Tuning a helical minibinder against a Duganella DUF4398 protein

The target was a DUF4398 domain-containing protein from Duganella, possibly just one domain of it. The binding site was a long helical surface rich in lysine, arginine and histidine, with a few acidic and nonpolar side chains among them.

Target sequence: MKTKTLMMSALFSMISAAAFAQNPVAQDSREIKHDNAVIAVKKGEVAAGKQQLQAEHQETKALAHAEHQALKKGDVVQAKQLDQARHDEQHAMQQQKQAIKHDKKVIARHRVDKHEAQIAREEDKLKHEHEAGKI

The starting design, a 94-residue minibinder, met that surface with two helices: DEEEEEEKKEKKEEKKDKVEDKLEEMEDRLDKEKDKILNLLEKALAAAESSGGGSSEAKKIASILLDLIISVLSFNLKADTFFDDQMDAIDAAD

This is the structural model for those sequences.
């Protein structure tokens, strides 16, 4: 079964490459599908990252409140420990923000690629119709 | 349809990111000064303890530094509350 599947996949790849050379509309449509898939994955990563940032922001607020209470009791040692924990959380937030920025850049690039492929597909459809005598 | 809603969400998130960046810049500046004051407070308390608690100047310095630290923390906590309100206002703008 795997051998037949691999052979059919390899044959499909060769036929598809030849068909793309002779049917560019199909190639454009596959580019659009690829771009949509990447965008969907990266949007999920952005959403998860933003939820993590919200949780980290609430943790920094909780640590700041605890530091304030420690200082009101005169516990400077605990206040410094809480201050360090808050700084560590802020560093984690910064790393998460950079990951989200990267994902947003990938989304933006693939949106451009998708738009270009959509334009190319419409042009290729018109060219095919003209060559077939339909318009 | 879905693309227009997504662009609207992204523009709203961009506004939130800008407000968050401003808050963080302000808090970072104050936080750096707070850290220096906290280190000075530790030194002032250590000096007061070494003198057997007899240094009235070290105790006065420690009291001033403590008040400054509390003021920065209180300001930053109030700023965080205002930030949360700004986030809610941005979400409600639709």
């Amino acid at each position: 079964m795997k051998t037949k599947t691999l052979m059919m996949s390899a044959l499909f790849s060769m036929i598809s490459a030849a068909a793309f050379a002779q049917n560019p509309v199909a190639q454009d449509s596959r580019e659009i599908k690829h771009d949509n898939a990447v965008i969907a994955v990266k949007k999920g990563e952005v959403a998860a990252g933003k939820q993590q940032l919200q949780a980290e922001h609430q943790e920094t607020k909780a640590l700041a409140h605890a530091e304030h209470q420690a200082l009101k009791k005169g516990d400077v040692v605990q206040a410094k420990q809480l201050d360090q924990a808050r700084h560590d959380e802020q560093h984690a937030m910064q790393q998460q923000k950079q990951a989200i920025k990267h994902d947003k850049k990938v989304i933006a690039r693939h949106r451009v690629d998708k738009h270009e492929a959509q334009i190319a597909r419409e042009e290729d459809k018109l060219k095919h119709e003209h060559e077939a005598g339909k318009i | 349809d879905e693309e227009e809603e997504e662009e609207k969400k992204e523009k709203k998130e961009e506004k939130k990111d800008k407000v968050e960046d401003k808050l963080e810049e302000m808090e970072d500046r104050l936080d750096k000064e707070k850290d220096k004051i906290l280190n000075l407070l530790e030194k002032a308390l250590a000096a007061a303890e070494s003198s057997g608690g007899g240094s009235s100047e070290a105790k006065k310095i420690a009291s001033i530094l403590l008040d400054l630290i509390i003021s920065v923390l209180s300001f930053n906590l109030k700023a965080d509350t205002f930030f949360d309100d700004q986030m809610d206002a941005i979400d409600a703008a639709d």

All structures and binding effects here were computed by a model, not measured. Each variant was built on the best design so far, and changes always refer to the binder.

1. K34M, L73M and L77V came together. Binder Lys34 had formed salt bridges with target Glu67 and Asp83, Leu73 had rested against Glu67 and His68, and Leu77 against Ala64. The variant was predicted to be a far worse binder than the start. No reliable complex emerged. Lost charge pairing or altered packing could have been responsible.

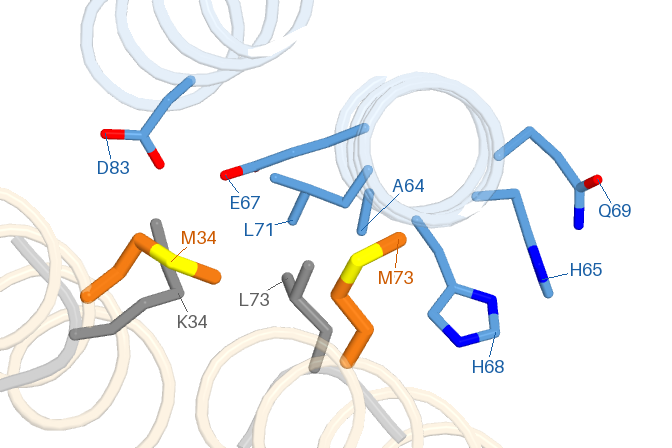
L73M and K34M overlaid on the earlier pose near target Glu67, His68 and Asp83, with old side chains gray, new ones orange and target residues blue. In every panel, a dashed line is a polar contact in that particular model; only those that persist from model to model count as bonds in the text.

2. Next were E20D, L45E and D84A. Binder Glu20 had paired with target Lys97, Leu45 had touched Val76, and Asp84 had paired with Lys61. Predicted affinity fell sharply, and the binder could not be placed with confidence. Shortening one acid, removing another and charging a nonpolar contact were all plausible causes.

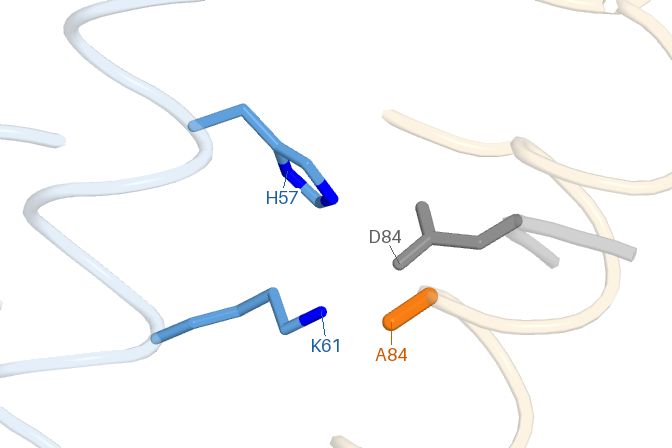
D84A overlaid on the earlier pose, with target His57 and Lys61.

3. F83M replaced a binder ring that lay against target His57. Benchmarked against the start, it ranked about equally for predicted binding and was not kept. Met83 still touched His57, though binder Leu77 lost contact with Ala64. An aromatic ring was apparently unnecessary here.

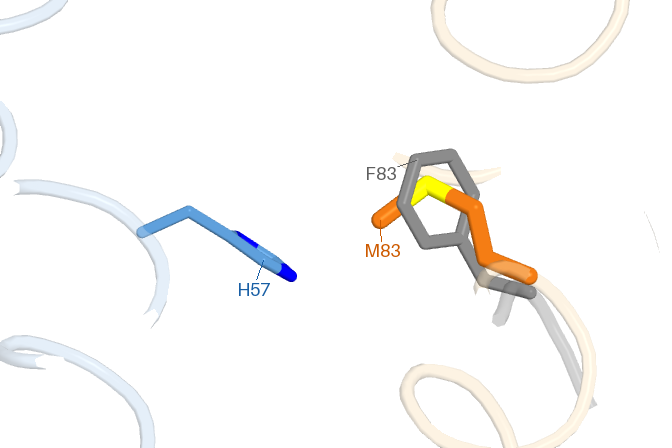
F83M beside target His57.

4. K34R, E42D and D80H altered the binder lysine bridging target Glu67 and Asp83, the glutamate paired with Lys80, and the aspartate resting on Lys61. This variant was modelled as a far worse binder, with no dependable pose. The first two changes preserved charge but altered reach or shape, and the third removed an acid; their effects could not be separated.

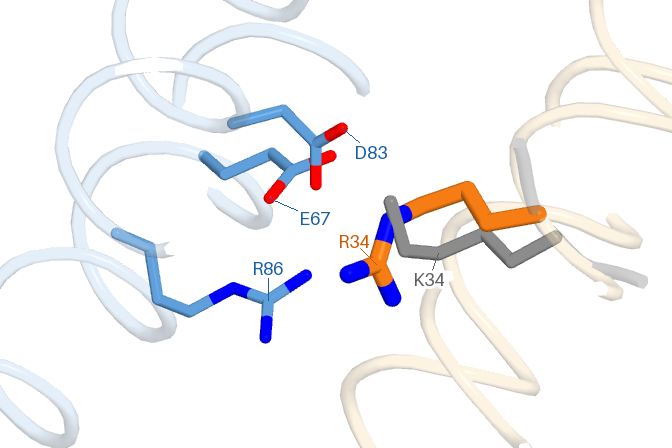
K34R overlaid on the earlier pose, with target Glu67, Asp83 and Arg86.

5. L77T changed the binder leucine lying on target Ala64. Affinity was expected to decrease. Thr77 made no lasting contact, and the binder's Leu73, Ser74 and Asp84 lost their respective contacts with Glu67, His68 and Lys61. A short, branched side chain probably could not reach the small alanine, loosening this stretch of the second helix.

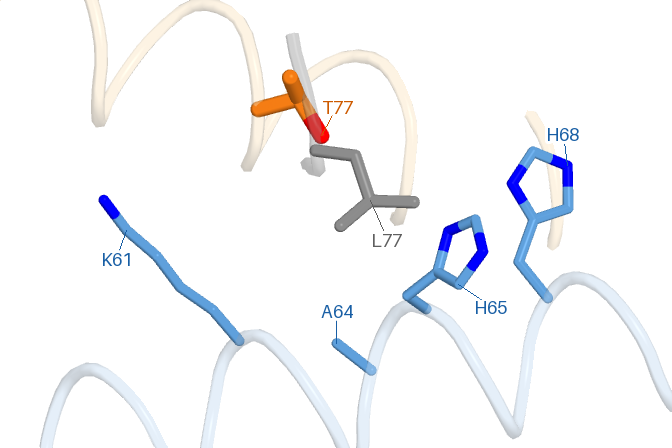
L77T with target Lys61, Ala64, His65 and His68.

6. L45K replaced the binder leucine touching target Val76. It ranked below the start for predicted binding, and its pose was uncertain. A charge probably suited this nonpolar spot poorly, which would also fit variant 2, where the opposite charge had been present.

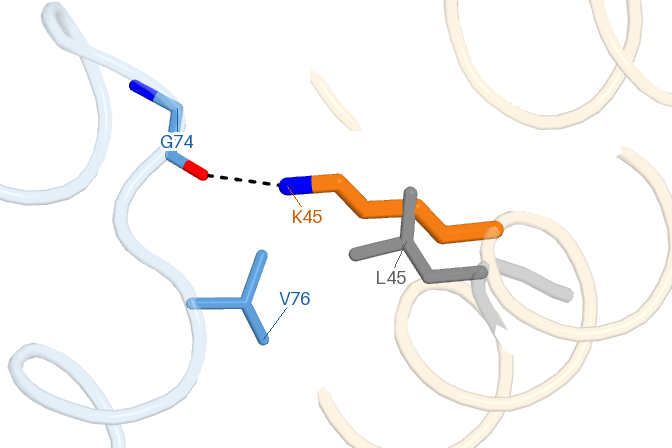
L45K near target Gly74 and Val76.

7. E10D shortened the binder acid paired with target Arg111. The variant was predicted to bind about as well as the start and was not adopted. Asp10 kept the salt bridge, presumably because the long arginine could make up the distance.

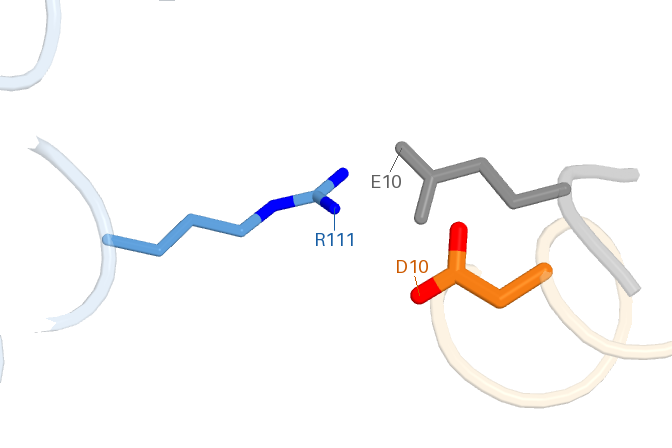
E10D beside target Arg111.

8. E10K, I70L and D84N were combined. Binder Glu10 and Asp84 had paired with target Arg111 and Lys61, while Ile70 had only grazed His68, Leu71 and Lys72. Computed affinity dropped steeply, and no trustworthy pose was found. Reversing one negative charge and erasing another against a basic surface was a likely cause, though I70L could not be cleared.

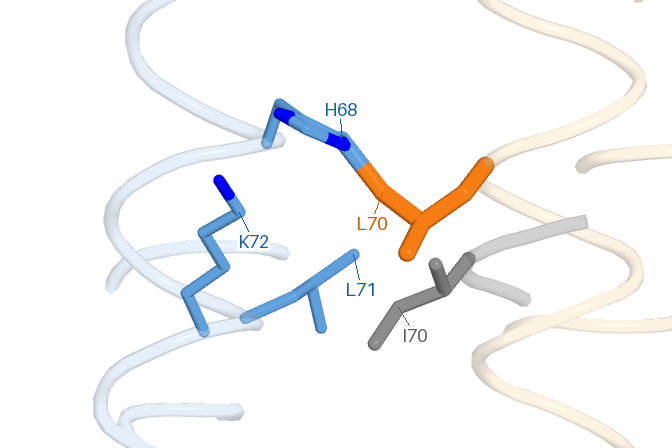
I70L with target His68, Leu71 and Lys72.

9. L38Y came with T81M and D91M. Binder Leu38 had leaned on target Lys80, while Thr81 and Asp91 had no stable target contacts. The variant ranked above the start for predicted binding and became the best design so far. Tyr38 hydrogen-bonded to Glu67 and lay against Ala79, Lys80 and Asp83, although binder Asn39 lost its hydrogen bond to Lys80. A broad ring with a polar tip plausibly suited this mixed patch. Neither methionine engaged the target, but their share of the gain was untested.

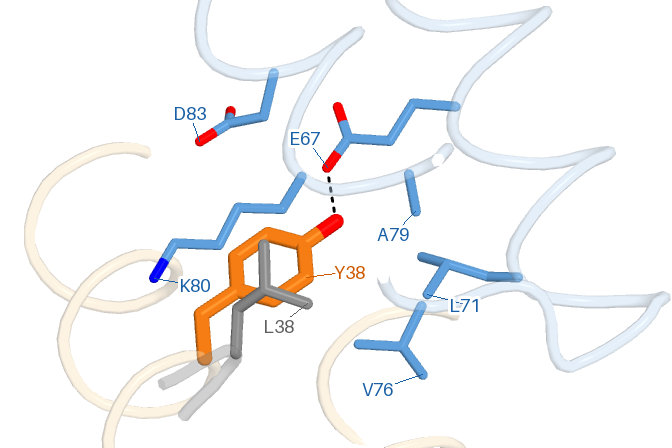
L38Y with target Glu67, Ala79, Lys80 and Asp83.

10. A92N changed a residue near the binder's C-terminus that had no regular contact with the target. Predicted binding matched the best design so far, which stayed in place. Asn92 did not engage the target either.

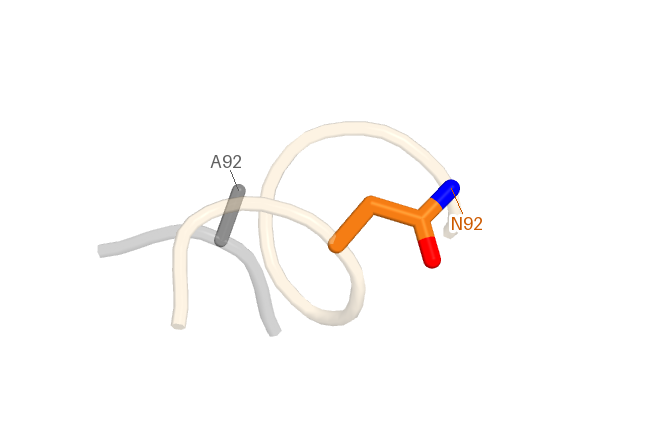
A92N, with no target residue near enough to draw.

11. D80I replaced the binder aspartate that rested on target Lys61 without forming a salt bridge. Predicted affinity increased, and the change was carried forward. Ile80 lay on the same lysine, probably matching its hydrocarbon stem better. Binder Asp84 gained a hydrogen bond to His57, while Asp35 lost one to His87 and Asp31 came close to the like-charged target Asp83.

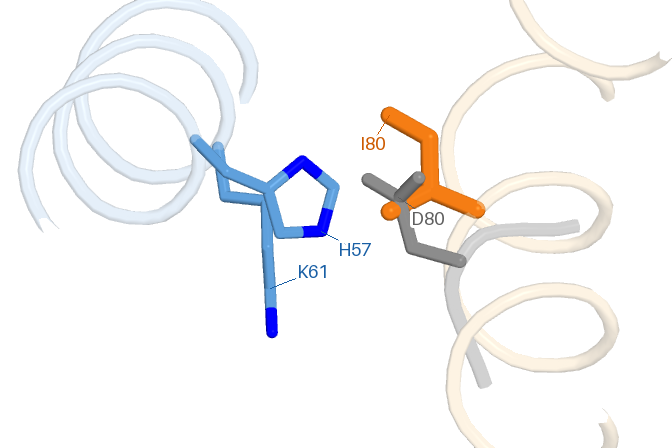
D80I with target His57 and Lys61.

12. A92N was tried on the updated design, where binder Ala92 still had no target partner. It ranked level for predicted binding and was left out. The asparagine again found nothing to hold, as suited a position outside the interface.

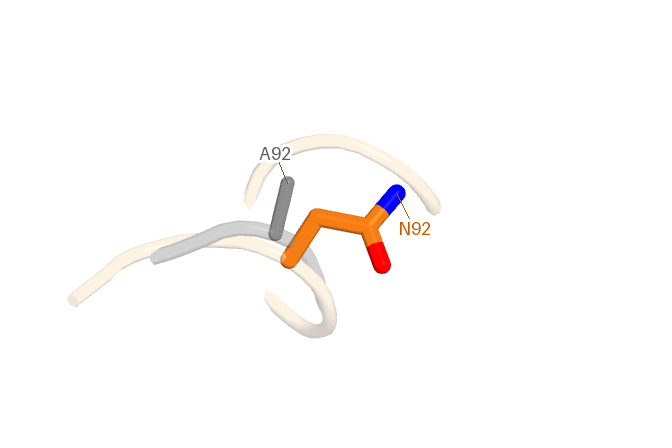
A92N, with no target residue within drawing range.

13. K34Y, Y38L and I80K came next. Binder Lys34 had bridged target Glu67 and Asp83, Tyr38 had bonded to Glu67 and touched Leu71, Val76, Lys80 and Asp83, and Ile80 had lain on Lys61. The variant was predicted to be a far worse binder than the best design so far, and gave no convincing pose. It removed the bridging charge and the ring, and likely set lysine against lysine; any of these could have mattered.

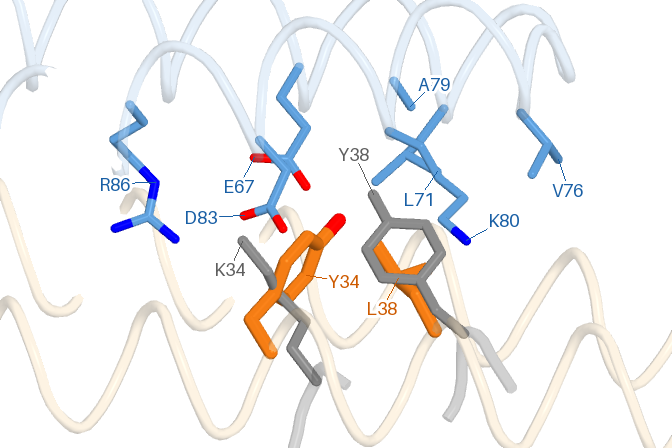
Y38L and K34Y overlaid on the earlier pose, with target Glu67, Lys80 and Asp83.

14. S74I replaced the binder serine hydrogen-bonded to target His68. Expected affinity stayed about the same, so serine remained. Ile74 packed against His68 and Leu71. Binder Asp31 and Asp35 gained hydrogen bonds to Gln90 and His87, but Tyr38, Glu42 and Leu45 lost packing against Leu71, Lys80 and Val76, respectively. Gains and losses seemingly cancelled.

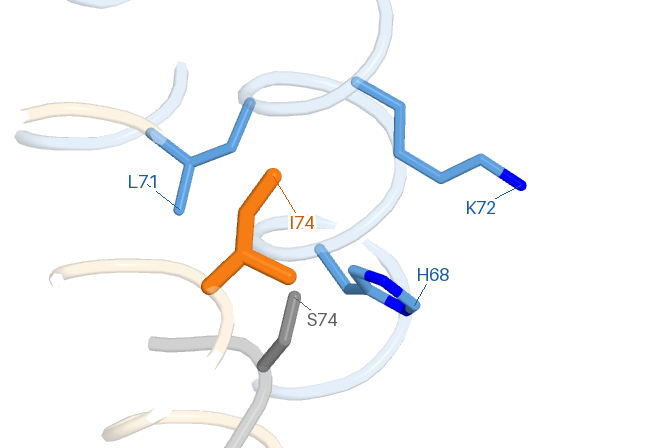
S74I with target His68, Leu71 and Lys72, the old binder overlaid on the new pose.

15. L41D changed another binder leucine touching target Val76. It ranked about equally with the best design so far for predicted binding and was not retained. Asp41 hardly reached Val76, and the pose shifted. Binder Leu45 also left Val76, while Asp35, Tyr38 and Ile70 picked up contacts with His87, Ala79 and Gly74. The shift may have compensated, suggesting that packing on Val76 was not indispensable.

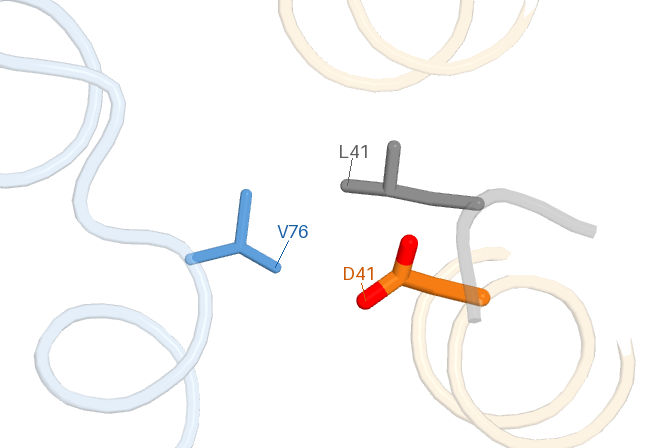
L41D beside target Val76.

16. D17E, V19M and D31N were made together. Binder Asp17 had paired with target Lys104, and Val19 had no lasting contact. Asp31 had paired with Arg86 and bonded to His87, but sat near the like-charged Asp83. The variant was modelled as a better binder and became the best design so far. Glu17 kept its salt bridge, and Met19 stayed off the target. Asn31 hydrogen-bonded to Arg86, His87 and Gln90, while binder Glu27 took up a salt bridge with Arg86 and Glu6 lost one with Arg111. The neutral amide may have relieved repulsion while preserving hydrogen bonding, though it was never tested alone.

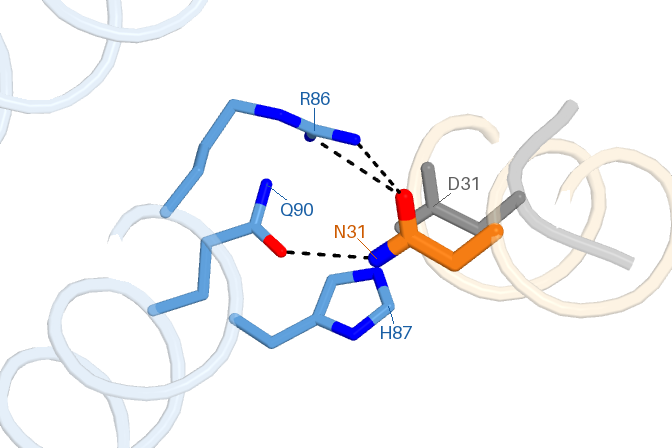
D31N with target Arg86, His87 and Gln90.

17. E42D shortened the binder glutamate that both packed and paired with target Lys80. Predicted affinity held steady, and the change was not kept. Asp42 retained the salt bridge without the packing; binder Glu27 lost its pairing with Arg86, and Tyr38 its contact with Ala79. Either acid seemed adequate, hinting that the other changes had driven the drop in variant 4.

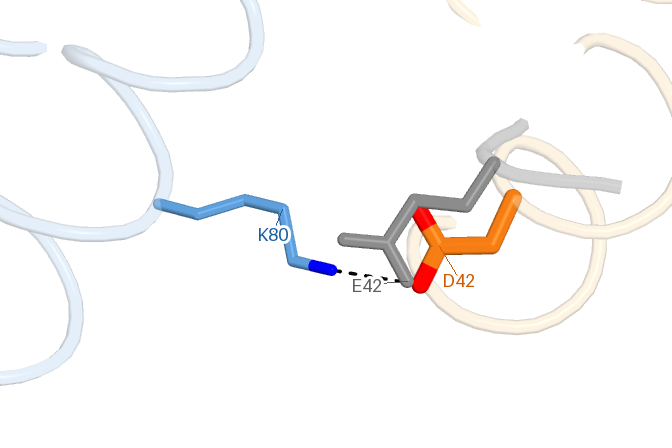
E42D beside target Lys80.

18. E24Q, Y38W and I70W were combined. Binder Glu24 had engaged target Gln94 and Lys97, Tyr38 had bonded to Glu67 while lying on Leu71, Ala79, Lys80 and Asp83, and Ile70 had touched Leu71. The variant ranked below the best design so far for predicted binding. Gln24 traded the Lys97 salt bridge for a hydrogen bond, and Trp38 packed broadly but lacked the bond to Glu67. Trp70 added contact with His68, while binder Glu27, Leu41 and Glu42 lost contacts. The extra bulk apparently did not repay these losses, though no single change could be blamed.

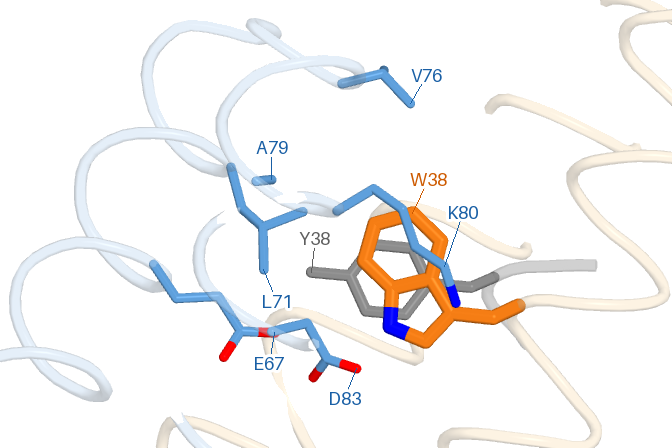
Y38W with target Glu67, Val76, Ala79, Lys80 and Asp83.

The best design overall was variant 16, carrying D17E, V19M, D31N, L38Y, D80I, T81M and D91M. It was predicted to bind far better than the start, with a confidently modelled interface.

Final sequence: DEEEEEEKKEKKEEKKEKMEDKLEEMEDRLNKEKDKIYNLLEKALAAAESSGGGSSEAKKIASILLDLIISVLSFNLKAIMFFDDQMDAIMAAD

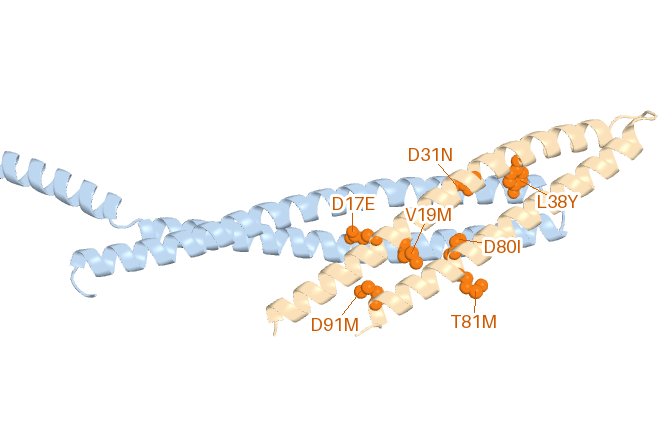
The final complex, with the target pale blue, the binder pale orange and side chains that differ from the start as orange spheres.

So what did this target want? Along the binder's first helix, the predictions favored acids at 6, 10, 13, 17, 24, 27 and 42, facing target Lys43, Arg111, Lys50, Lys104, Lys97, Arg86 and Lys80, respectively. Either acid served at 10 and 42. Where target charges were mixed, the best design had a neutral Asn31, Lys34 bridging Glu67 and Asp83, and Tyr38 combining packing with a hydrogen bond. Evidence for those three came only from combined changes.

On the second helix, the predictions favored nonpolar side chains around target Leu71 and Ala64, at binder positions 66, 69, 70, 73 and especially 77, plus Ile80 on the stem of Lys61 and Asp84 pairing with its charge. Binder positions 41, 74, 83 and 92 tolerated the replacements tried. The predictions argued against shrinking Leu77 or charging position 45 and, less directly, against replacing Lys34 or stripping negative charge from positions 10 and 84.